Researcher: The target is a GNAT family N-acetyltransferase from Alphaproteobacteria.

Target sequence: MTSALTFRLPTPDDAELLLTWRRLPEIAEQSFSEVPDDIDRQRAWIDRSNARTDYVHRIIQVDGIDVGYGSVTITQVDWKIGTIGVYMGDRRGRTGIGALNFAPMLNHCFHTLGLRKLVNQVFSSNDRVLKGQTMLGYRHVGVLREHAVKNGEVKDVHLFEMLAADWAAVRHRFGIFYDMDGRMVGDV

Starting minibinder: MKDEKEDRKEMRKLKQEIMDDVEKFFKEEGNDDPEDFELLMKFILLLMQNLNPKSFDEELREFLKQIKKDVKEFLKELRKEKKERKKKKKKK

Modelled complex:
């Protein structure tokens, strides 16, 4: 008996799903951006996002069941630097097991997109993501003290970085060698 | 220097403990909502089939221990929700 992790492209018909997930308190409080409760704006955002060449996003599925959302933003196109964002809409995926979703995304970043480096920012309040970073191969750069203000609350922001070589050193840990499109990538 | 055979055995034991906790819960509490059991088991199967035992180290050990703790916490909350549903049914 096996279970399959897959990724599908969002369409405007997914707008209600994604808006519902982003407005869950446990997801919203750990997000750097705000999303208004406006389904038409969400539909338009999906269409714009699907047209971008510097943004890759997917709905994460387990055996065809939609469970989360993942994205890669190329933040410095000429330098080949990007960032990853993930949120798990299904609470069962927020049990730490959802960290497995990063392996296809990291394969996609470093092999399919050819990025050299990832830089991530994480709120100090996001304990689960903070704990998983080094296991994935990220280096903790430091803490930007009192950096963000969210809902009137001052928050520290942790910086993490990963080079392509860092991922290459740890990717065998996960036993996942395909990218977000299901293509086998890199040496196995 | 650690014995690689003992590391793989420990990893397998941790994975099995997670599986056993979930199966015991649904055996004891019943499966009022099959989707809760099915999807949780699908996530656990992803864990069981993908994490590489040859790569077992302190970071992977801590990761699995955290998953075990998270699953226990999730099951505790689910037990609480089941009790609340039973109270509502008795009132009706």
């Amino acid at each position: 008996m096996t279970s399959a992790l897959t990724f599908r492209l969002p369409t405007p018909d997914d707008a209600e799903l994604l808006l519902t997930w982003r407005r869950l308190p446990e997801i919203a409080e750990q997000s750097f951006s705000e999303v208004p409760d406006d389904i038409d704006r969400q539909r338009a955002w999906i269409d714009r996002s699907n047209a971008r060449t510097d943004y890759v996003h997917r709905i994460i599925q387990v055996d065809g069941i939609d469970v989360g959302y993942g994205s890669v933003t190329i933040t410095q196109v000429d330098w080949k630097i990007g960032t990853i964002g993930v949120y798990m809409g299904d609470r069962r995926g927020r049990t730490g097991i959802g960290a497995l979703n990063f392996a296809p995304m990291l394969n996609h970043c470093f092999h399919t997109l050819g990025l050299r480096k990832l830089v991530n920012q994480v709120f100090s309040s996001n304990d689960r993501v903070l704990k998983g970073q080094t296991m994935l191969g990220y280096r903790h750069v430091g803490v930007l003290r009192e950096h963000a203000v969210k809902n009137g609350e001052v928050k520290d922001v942790h910086l993490f970085e990963m080079l392509a070589a860092d991922w290459a050193a740890v990717r065998h840990r996960f036993g996942i060698f395909y990218d977000m499109d299901g293509r086998m990538v890199g040496d196995v | 220097m650690k014995d690689e055979k003992e590391d793989r055995k420990e990893m397998r034991k941790l994975k099995q403990e997670i599986m056993d906790d979930v199966e015991k819960f649904f055996k004891e509490e019943g499966n009022d909502d099959p989707e809760d059991f099915e999807l949780l088991m699908k996530f656990i199967l992803l864990l069981m089939q993908n994490l590489n035992p040859k790569s077992f180290d302190e970071e992977l050990r801590e990761f699995l221990k955290q998953i075990k703790k998270d699953v226990k916490e999730f099951l505790k909350e689910l037990r609480k929700e089941k009790k609340e549903r039973k109270k509502k049914k008795k009132k009706k």

Every structure and every shift in binding here is a prediction, not a measurement.

Tell me whether changing the binder by L51F and Q66D affects how it binds.

Modeller: It seems to: predicted binding improves, and this design becomes the incumbent. In the loop between binder helices 2 and 3, F51 keeps leucine's contacts with target L100 and F174, reaches M135, and adds a backbone hydrogen bond with F174. The larger ring may fill this hydrophobic patch better. On helix 3, D66 loses glutamine's hydrogen bond to target K131. The changes come together, so neither earns sole credit.

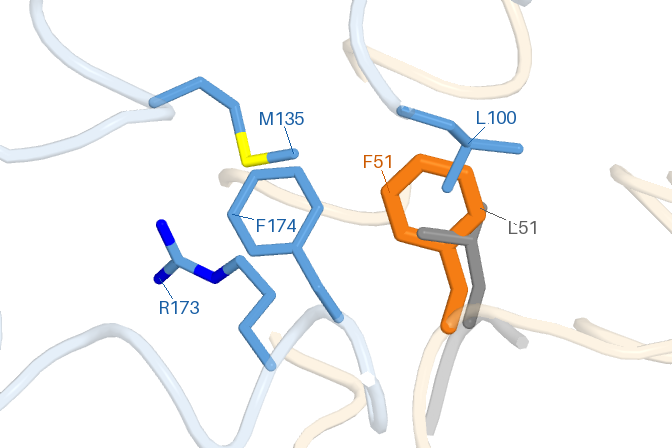
L51F beside target L100, M135, R173 and F174, with the old side chain gray, the new one orange and target residues blue. These views use one predicted model apiece and draw its polar contacts as dashes; the text counts only contacts that most of the models share.

Researcher: Would E59K with F74Y be a step backward?

Modeller: No, the prediction is more like standing still, so the incumbent stays. On helix 3, E59 forms a salt bridge with target R173 and hydrogen bonds to T134 and the M135 backbone, whereas lysine only grazes them. Y74 lies against target R91 and R92 as phenylalanine does. Either E59's bonds are worth little or tyrosine offsets their loss.

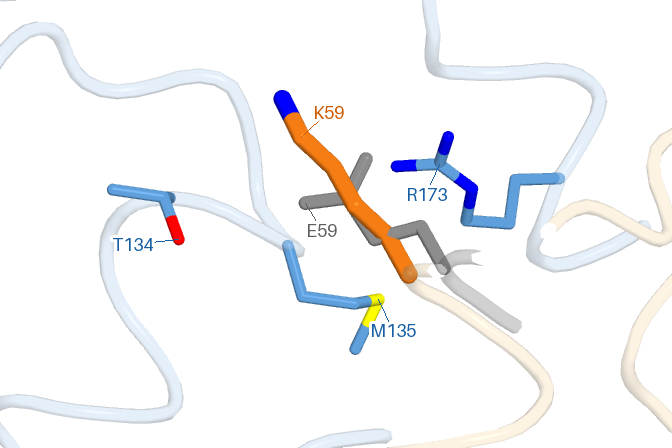
E59K with target T134, M135 and R173.

Researcher: Is L47Y with N52D a gain or a loss?

Modeller: A large predicted loss. On helix 2, residue 47 trades target I97 for L100. In the loop, D52 keeps its backbone bond with target R173 but loses the hydrogen bond to H172's backbone, and binder F51 loses its bond with F174. Aspartate lacks asparagine's side-chain hydrogen-bond donor, which may loosen the loop, though tyrosine's bulk could also be responsible.

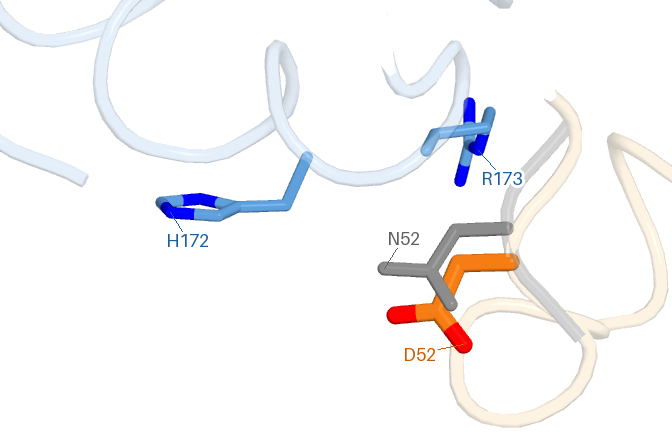
N52D with target H172 and R173.

Researcher: Tell me whether E59S with E81W affects binding.

Modeller: It seems to: modelled binding weakens. Short S59 hardly reaches target M135 and R173, and W81, farther along helix 3, gives up the salt bridge to target R91 with no lasting replacement. Since the E59K design sheds similar bonds without apparent cost, I suspect E81W more.

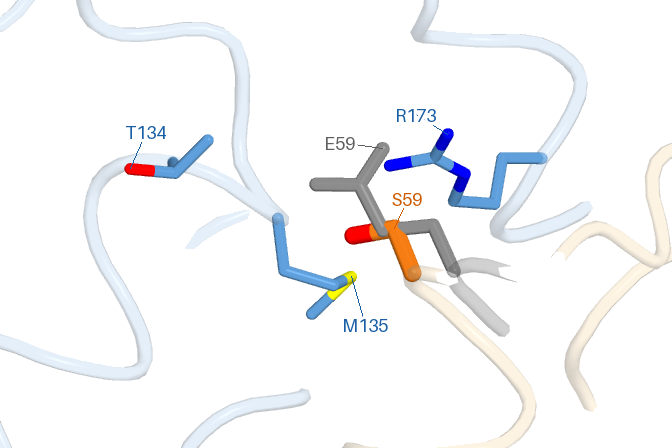
E59S with target T134, M135 and R173.

Researcher: Would L46V with V71I set the binder back?

Modeller: Yes, predicted binding worsens. On helix 2, L46 rests against target S3, L5 and V62. Valine keeps S3 and meets L100 but loses the other two, probably because it is too short. On helix 3, I71 merely brushes target T95 and I97, where valine has no stable contact.

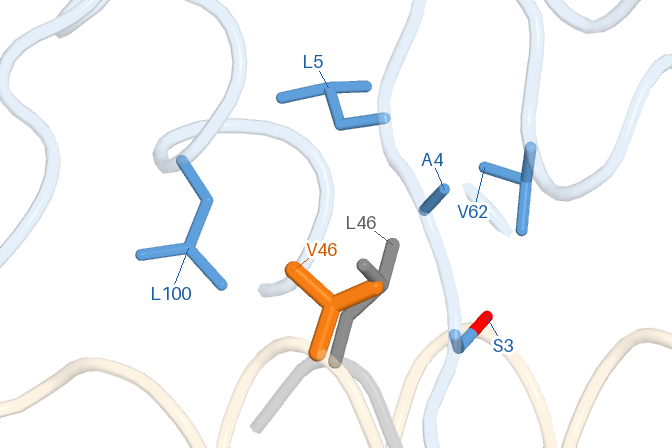
L46V with target S3, A4, L5, V62 and L100.

Researcher: Is L40I with I44V a gain or a loss, in your view?

Modeller: A predicted gain, and the new incumbent, carrying L51F and Q66D along. Both positions are on helix 2. Residue 40 still leans on target R92, and residue 44 still skims I97. Elsewhere, binder V71 gains contact with target T95, while binder D36 loses a backbone hydrogen bond to R92. These small shifts don't explain the improvement.

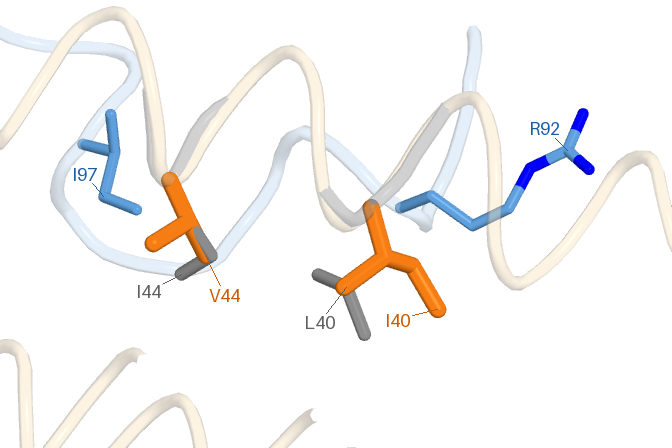
L40I and I44V with target R92 and I97.

Researcher: Tell me whether D57Y with I67W makes a difference.

Modeller: It seems to: computed binding weakens sharply. In the loop, Y57 forfeits aspartate's salt bridge with target R173. On helix 3, I67 fits against target G96 and I97; tryptophan keeps I97 and hydrogen-bonds to T95 but leaves G96. Binder L39 and K42 also lose target I65, so the big ring may be shifting the helices. The lost charge could matter as much.

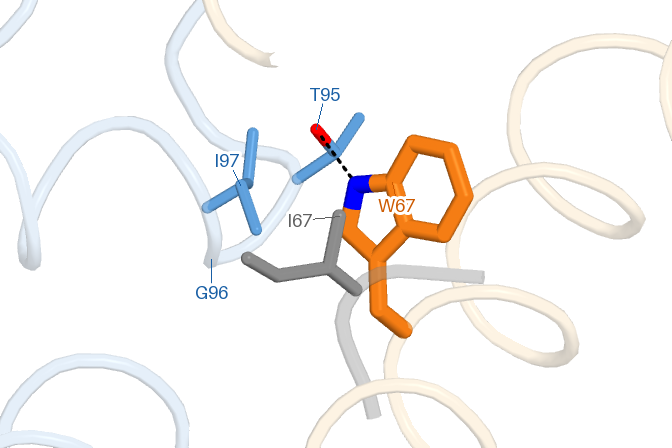
I67W with target T95, G96 and I97.

Researcher: Would F43S with L78F be a step backward?

Modeller: Yes, binding is expected to worsen. F43, on helix 2, nestles among target V62, V67, M88, R92, G93 and I97. Serine touches G93 and hydrogen-bonds to the R92 backbone, but leaves the hydrophobic side chains uncovered. On helix 3, F78 sits more fully against target R91 than leucine does, apparently without making up the difference.

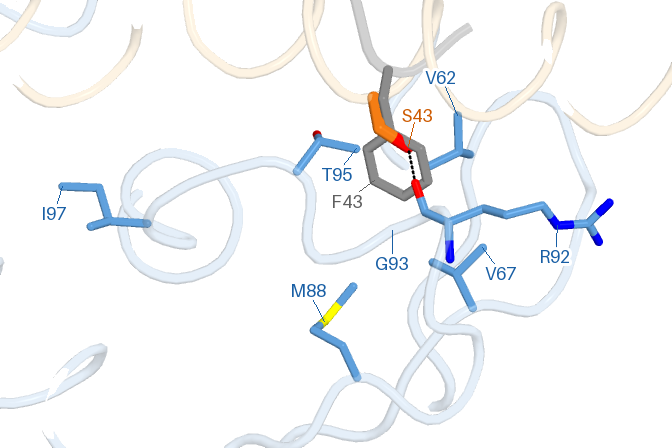
F43S with target V62, V67, M88, R92, G93, T95 and I97.

Researcher: Is F37L with F43S a gain or a loss?

Modeller: A loss, by prediction. Residue 37, on helix 2, has no persistent target contact in either form. S43 only skims the pocket that phenylalanine fills, and binder K42 loses target V62 and I65. That points to the missing ring at 43, although F37L could affect the binder's own fold.

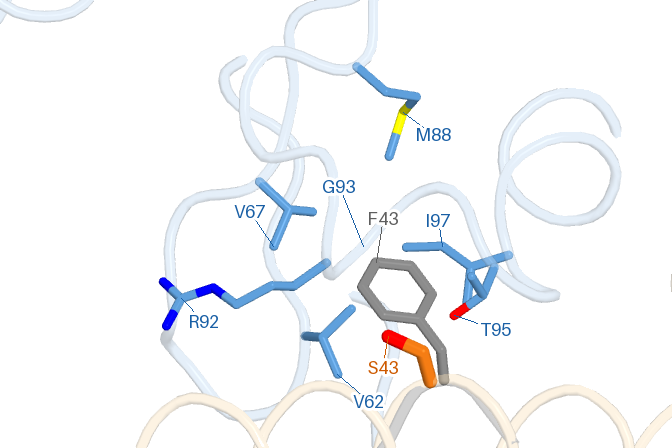
F43S beside target V62, V67, M88, R92, G93, T95 and I97.

Researcher: Tell me whether Q49K with N50Q affects binding.

Modeller: It seems to: predicted binding weakens. At the end of helix 2, K49 keeps glutamine's hydrogen bond to the target S3 backbone but stops lying against T2 and S3. Q50, in the loop, retains target L100 and I176, though nearby binder N52 loses its bond to H172. Either change could be the cause.

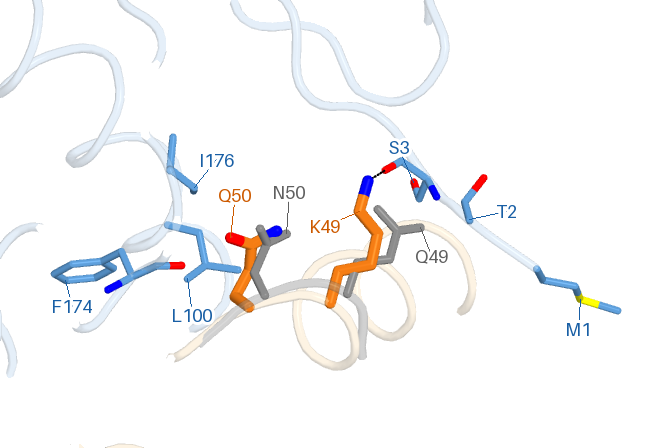
N50Q and Q49K with target M1, T2, S3, L100, F174 and I176.

Researcher: Would F43S with N50Q cost the binder anything?

Modeller: Yes, modelled binding is far worse. S43 again leaves the hydrophobic pocket largely empty, and binder K42 and L46 lose some neighbouring contacts. Q50 still meets target L100 and I176. The contacts don't show why this falls further than the other F43S designs.

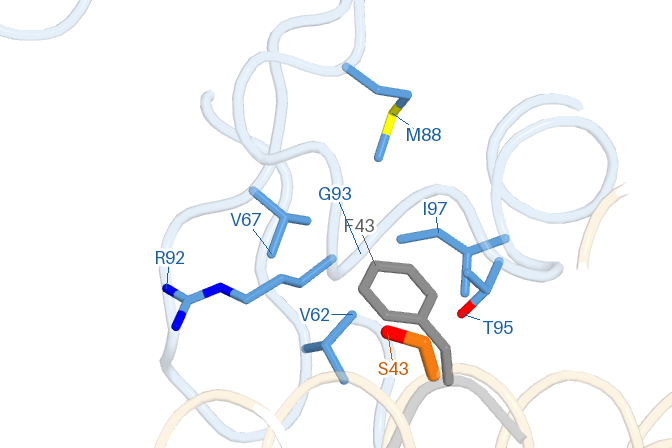
F43S near target V62, V67, M88, R92, G93, T95 and I97.

Researcher: Is N50Q with F74L a gain or a loss?

Modeller: Seemingly neither; the prediction is a wash, and the incumbent stands. Q50 keeps target L100 and I176, and L74 keeps R91 and R92, so position 74 appears not to need a ring. N50Q looks tolerable here, which shifts suspicion toward its earlier partners, Q49K and F43S.

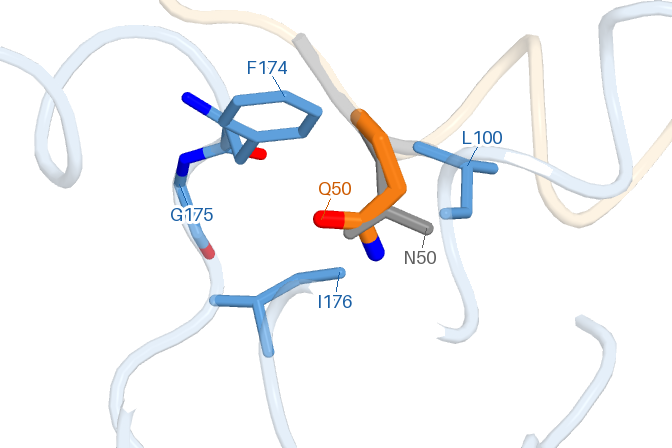
N50Q with target L100, F174, G175 and I176.

Researcher: Tell me whether Q49Y with D57W changes how it binds.

Modeller: It seems to: predicted binding is much weaker, and the complex has no reliable arrangement from which to read new contacts. In the incumbent, Q49 holds target T2 and S3, while D57 pairs with R173. Bulky aromatics may suit neither polar site, but I can't separate their effects.

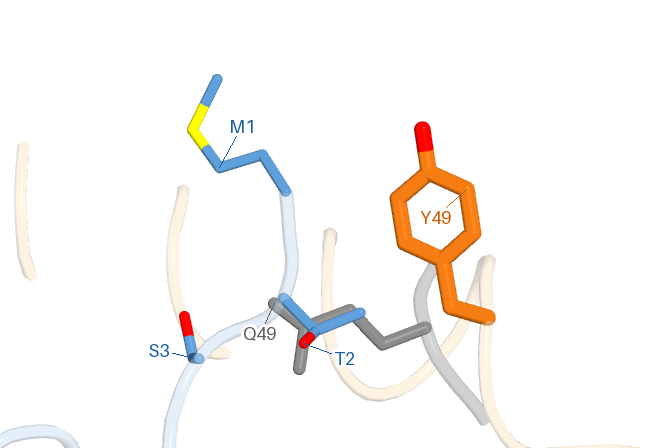
Q49Y with target M1, T2 and S3.

Researcher: Would Q49S with N50Q be a step backward?

Modeller: Yes, a large one in the prediction. S49 loses the hold on target T2 and S3, hydrogen bond included, and binder L46 slips from target A4 and V62. Q50 keeps its usual partners. Since N50Q is tolerated alongside F74L, the likelier cause is that serine cannot reach the target's N-terminal segment.

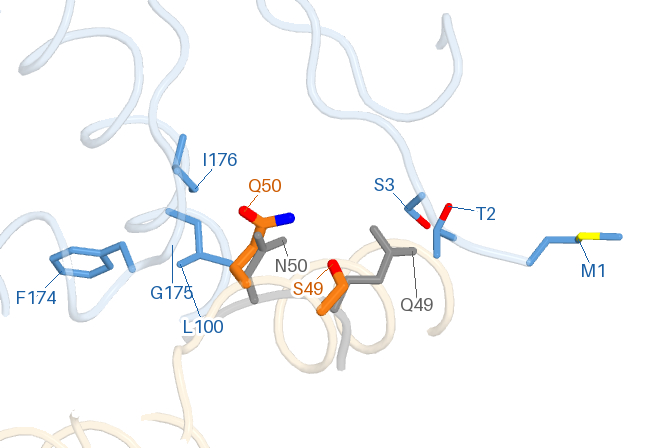
N50Q and Q49S with target M1, T2, S3, L100, F174, G175 and I176.

Researcher: Is L46Y with F74H a gain or a loss?

Modeller: A heavy computed loss. Y46 keeps target L5 and hydrogen-bonds to Y178, but abandons S3, A4 and V62. H74 hydrogen-bonds to the target R91 backbone and touches T95, giving up its packing against both arginines. New polar bonds seem a poor exchange for close fit, whichever position matters more.

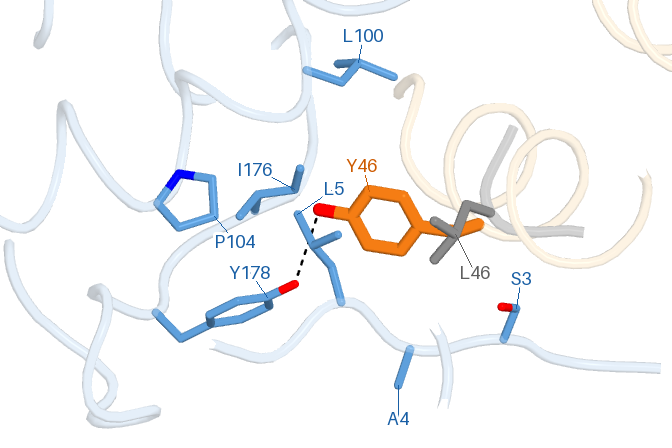
L46Y with target S3, A4, L5, L100, P104, I176 and Y178.

Researcher: Tell me whether F51L with F63Y affects binding.

Modeller: It seems to: expected binding drops steeply. Restoring leucine at 51 keeps target L100 and F174 but loses the backbone bond with F174. On helix 3, Y63 retains target A99 and M135 and adds a hydrogen bond to the G96 backbone. Binder L47 and N50 lose contacts too. The reversal fits a preference for F51, but the added hydroxyl may also crowd the interface.

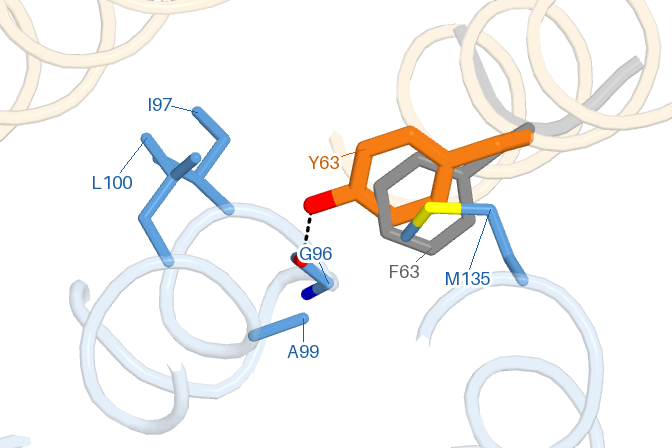
F63Y with target G96, I97, A99, L100 and M135.

Researcher: Would F43M with S55G be a step backward?

Modeller: Yes, predicted binding worsens. M43 keeps target V62 and I97 but loses V67, M88, R92 and G93, suggesting that a slender hydrophobic chain cannot replace the ring. In the loop, G55 loses serine's hydrogen bond to target H172 and scarcely touches R173. Its extra flexibility may contribute as well.

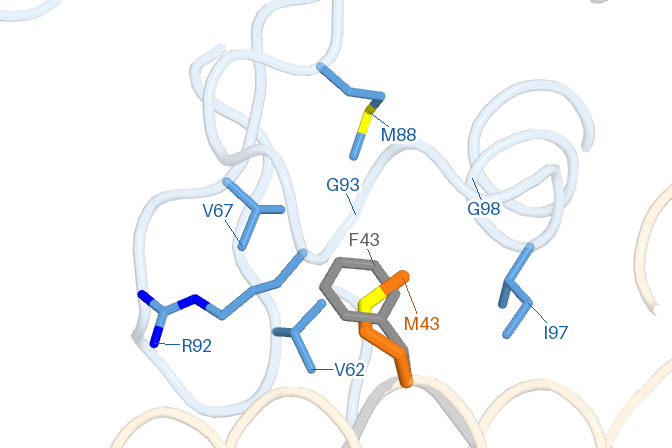
F43M with target V62, V67, M88, R92, G93, I97 and G98.

Researcher: Which design comes out best overall?

Modeller: The incumbent with L40I, I44V, L51F and Q66D. It is predicted to bind far better than the start, with a confidently modelled interface. In this model, binder D66 also forms a salt bridge with target K131, absent when that change first appears.

Final sequence: MKDEKEDRKEMRKLKQEIMDDVEKFFKEEGNDDPEDFELIMKFVLLLMQNFNPKSFDEELREFLKDIKKDVKEFLKELRKEKKERKKKKKKK

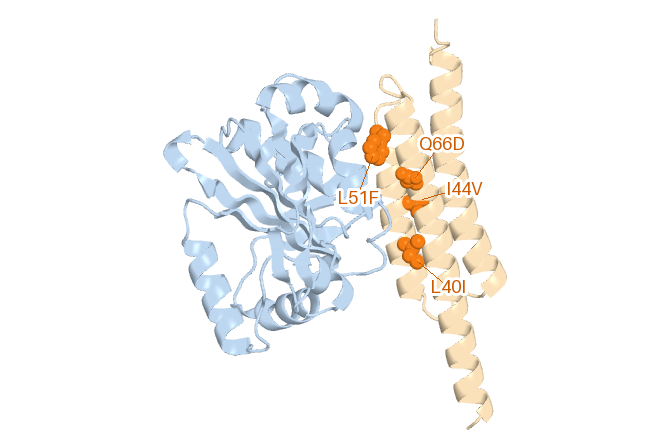
The whole final complex, with the target pale blue, the binder pale orange and side chains that differ from the start as orange spheres.

Researcher: What does this target want from a binder?

Modeller: Changes come in pairs, so preferences at single positions are inferences. The predictions favor a well-fitted hydrophobic centre: phenylalanine at binder 43 among target V62, V67, M88 and I97, leucine at 46 against L5 and V62, and phenylalanine at 51 against L100 and F174. They also favor keeping binder L47, F63 and I67 along the target's G96 to A99 stretch.

Around that centre, they favor polar side chains of the right reach and charge: binder Q49 for the target S3 backbone, N52 and S55 for H172, D57 for R173, and probably E81 for R91. Binder positions 50, 59 and 74 look more forgiving, accepting glutamine, lysine, and tyrosine or leucine respectively, without predicted gain.

They argue against shrinking binder residues 43, 46 or 49, putting larger aromatics at 46, 47, 49, 57, 63 or 67, and trading snug packing for a new hydrogen bond.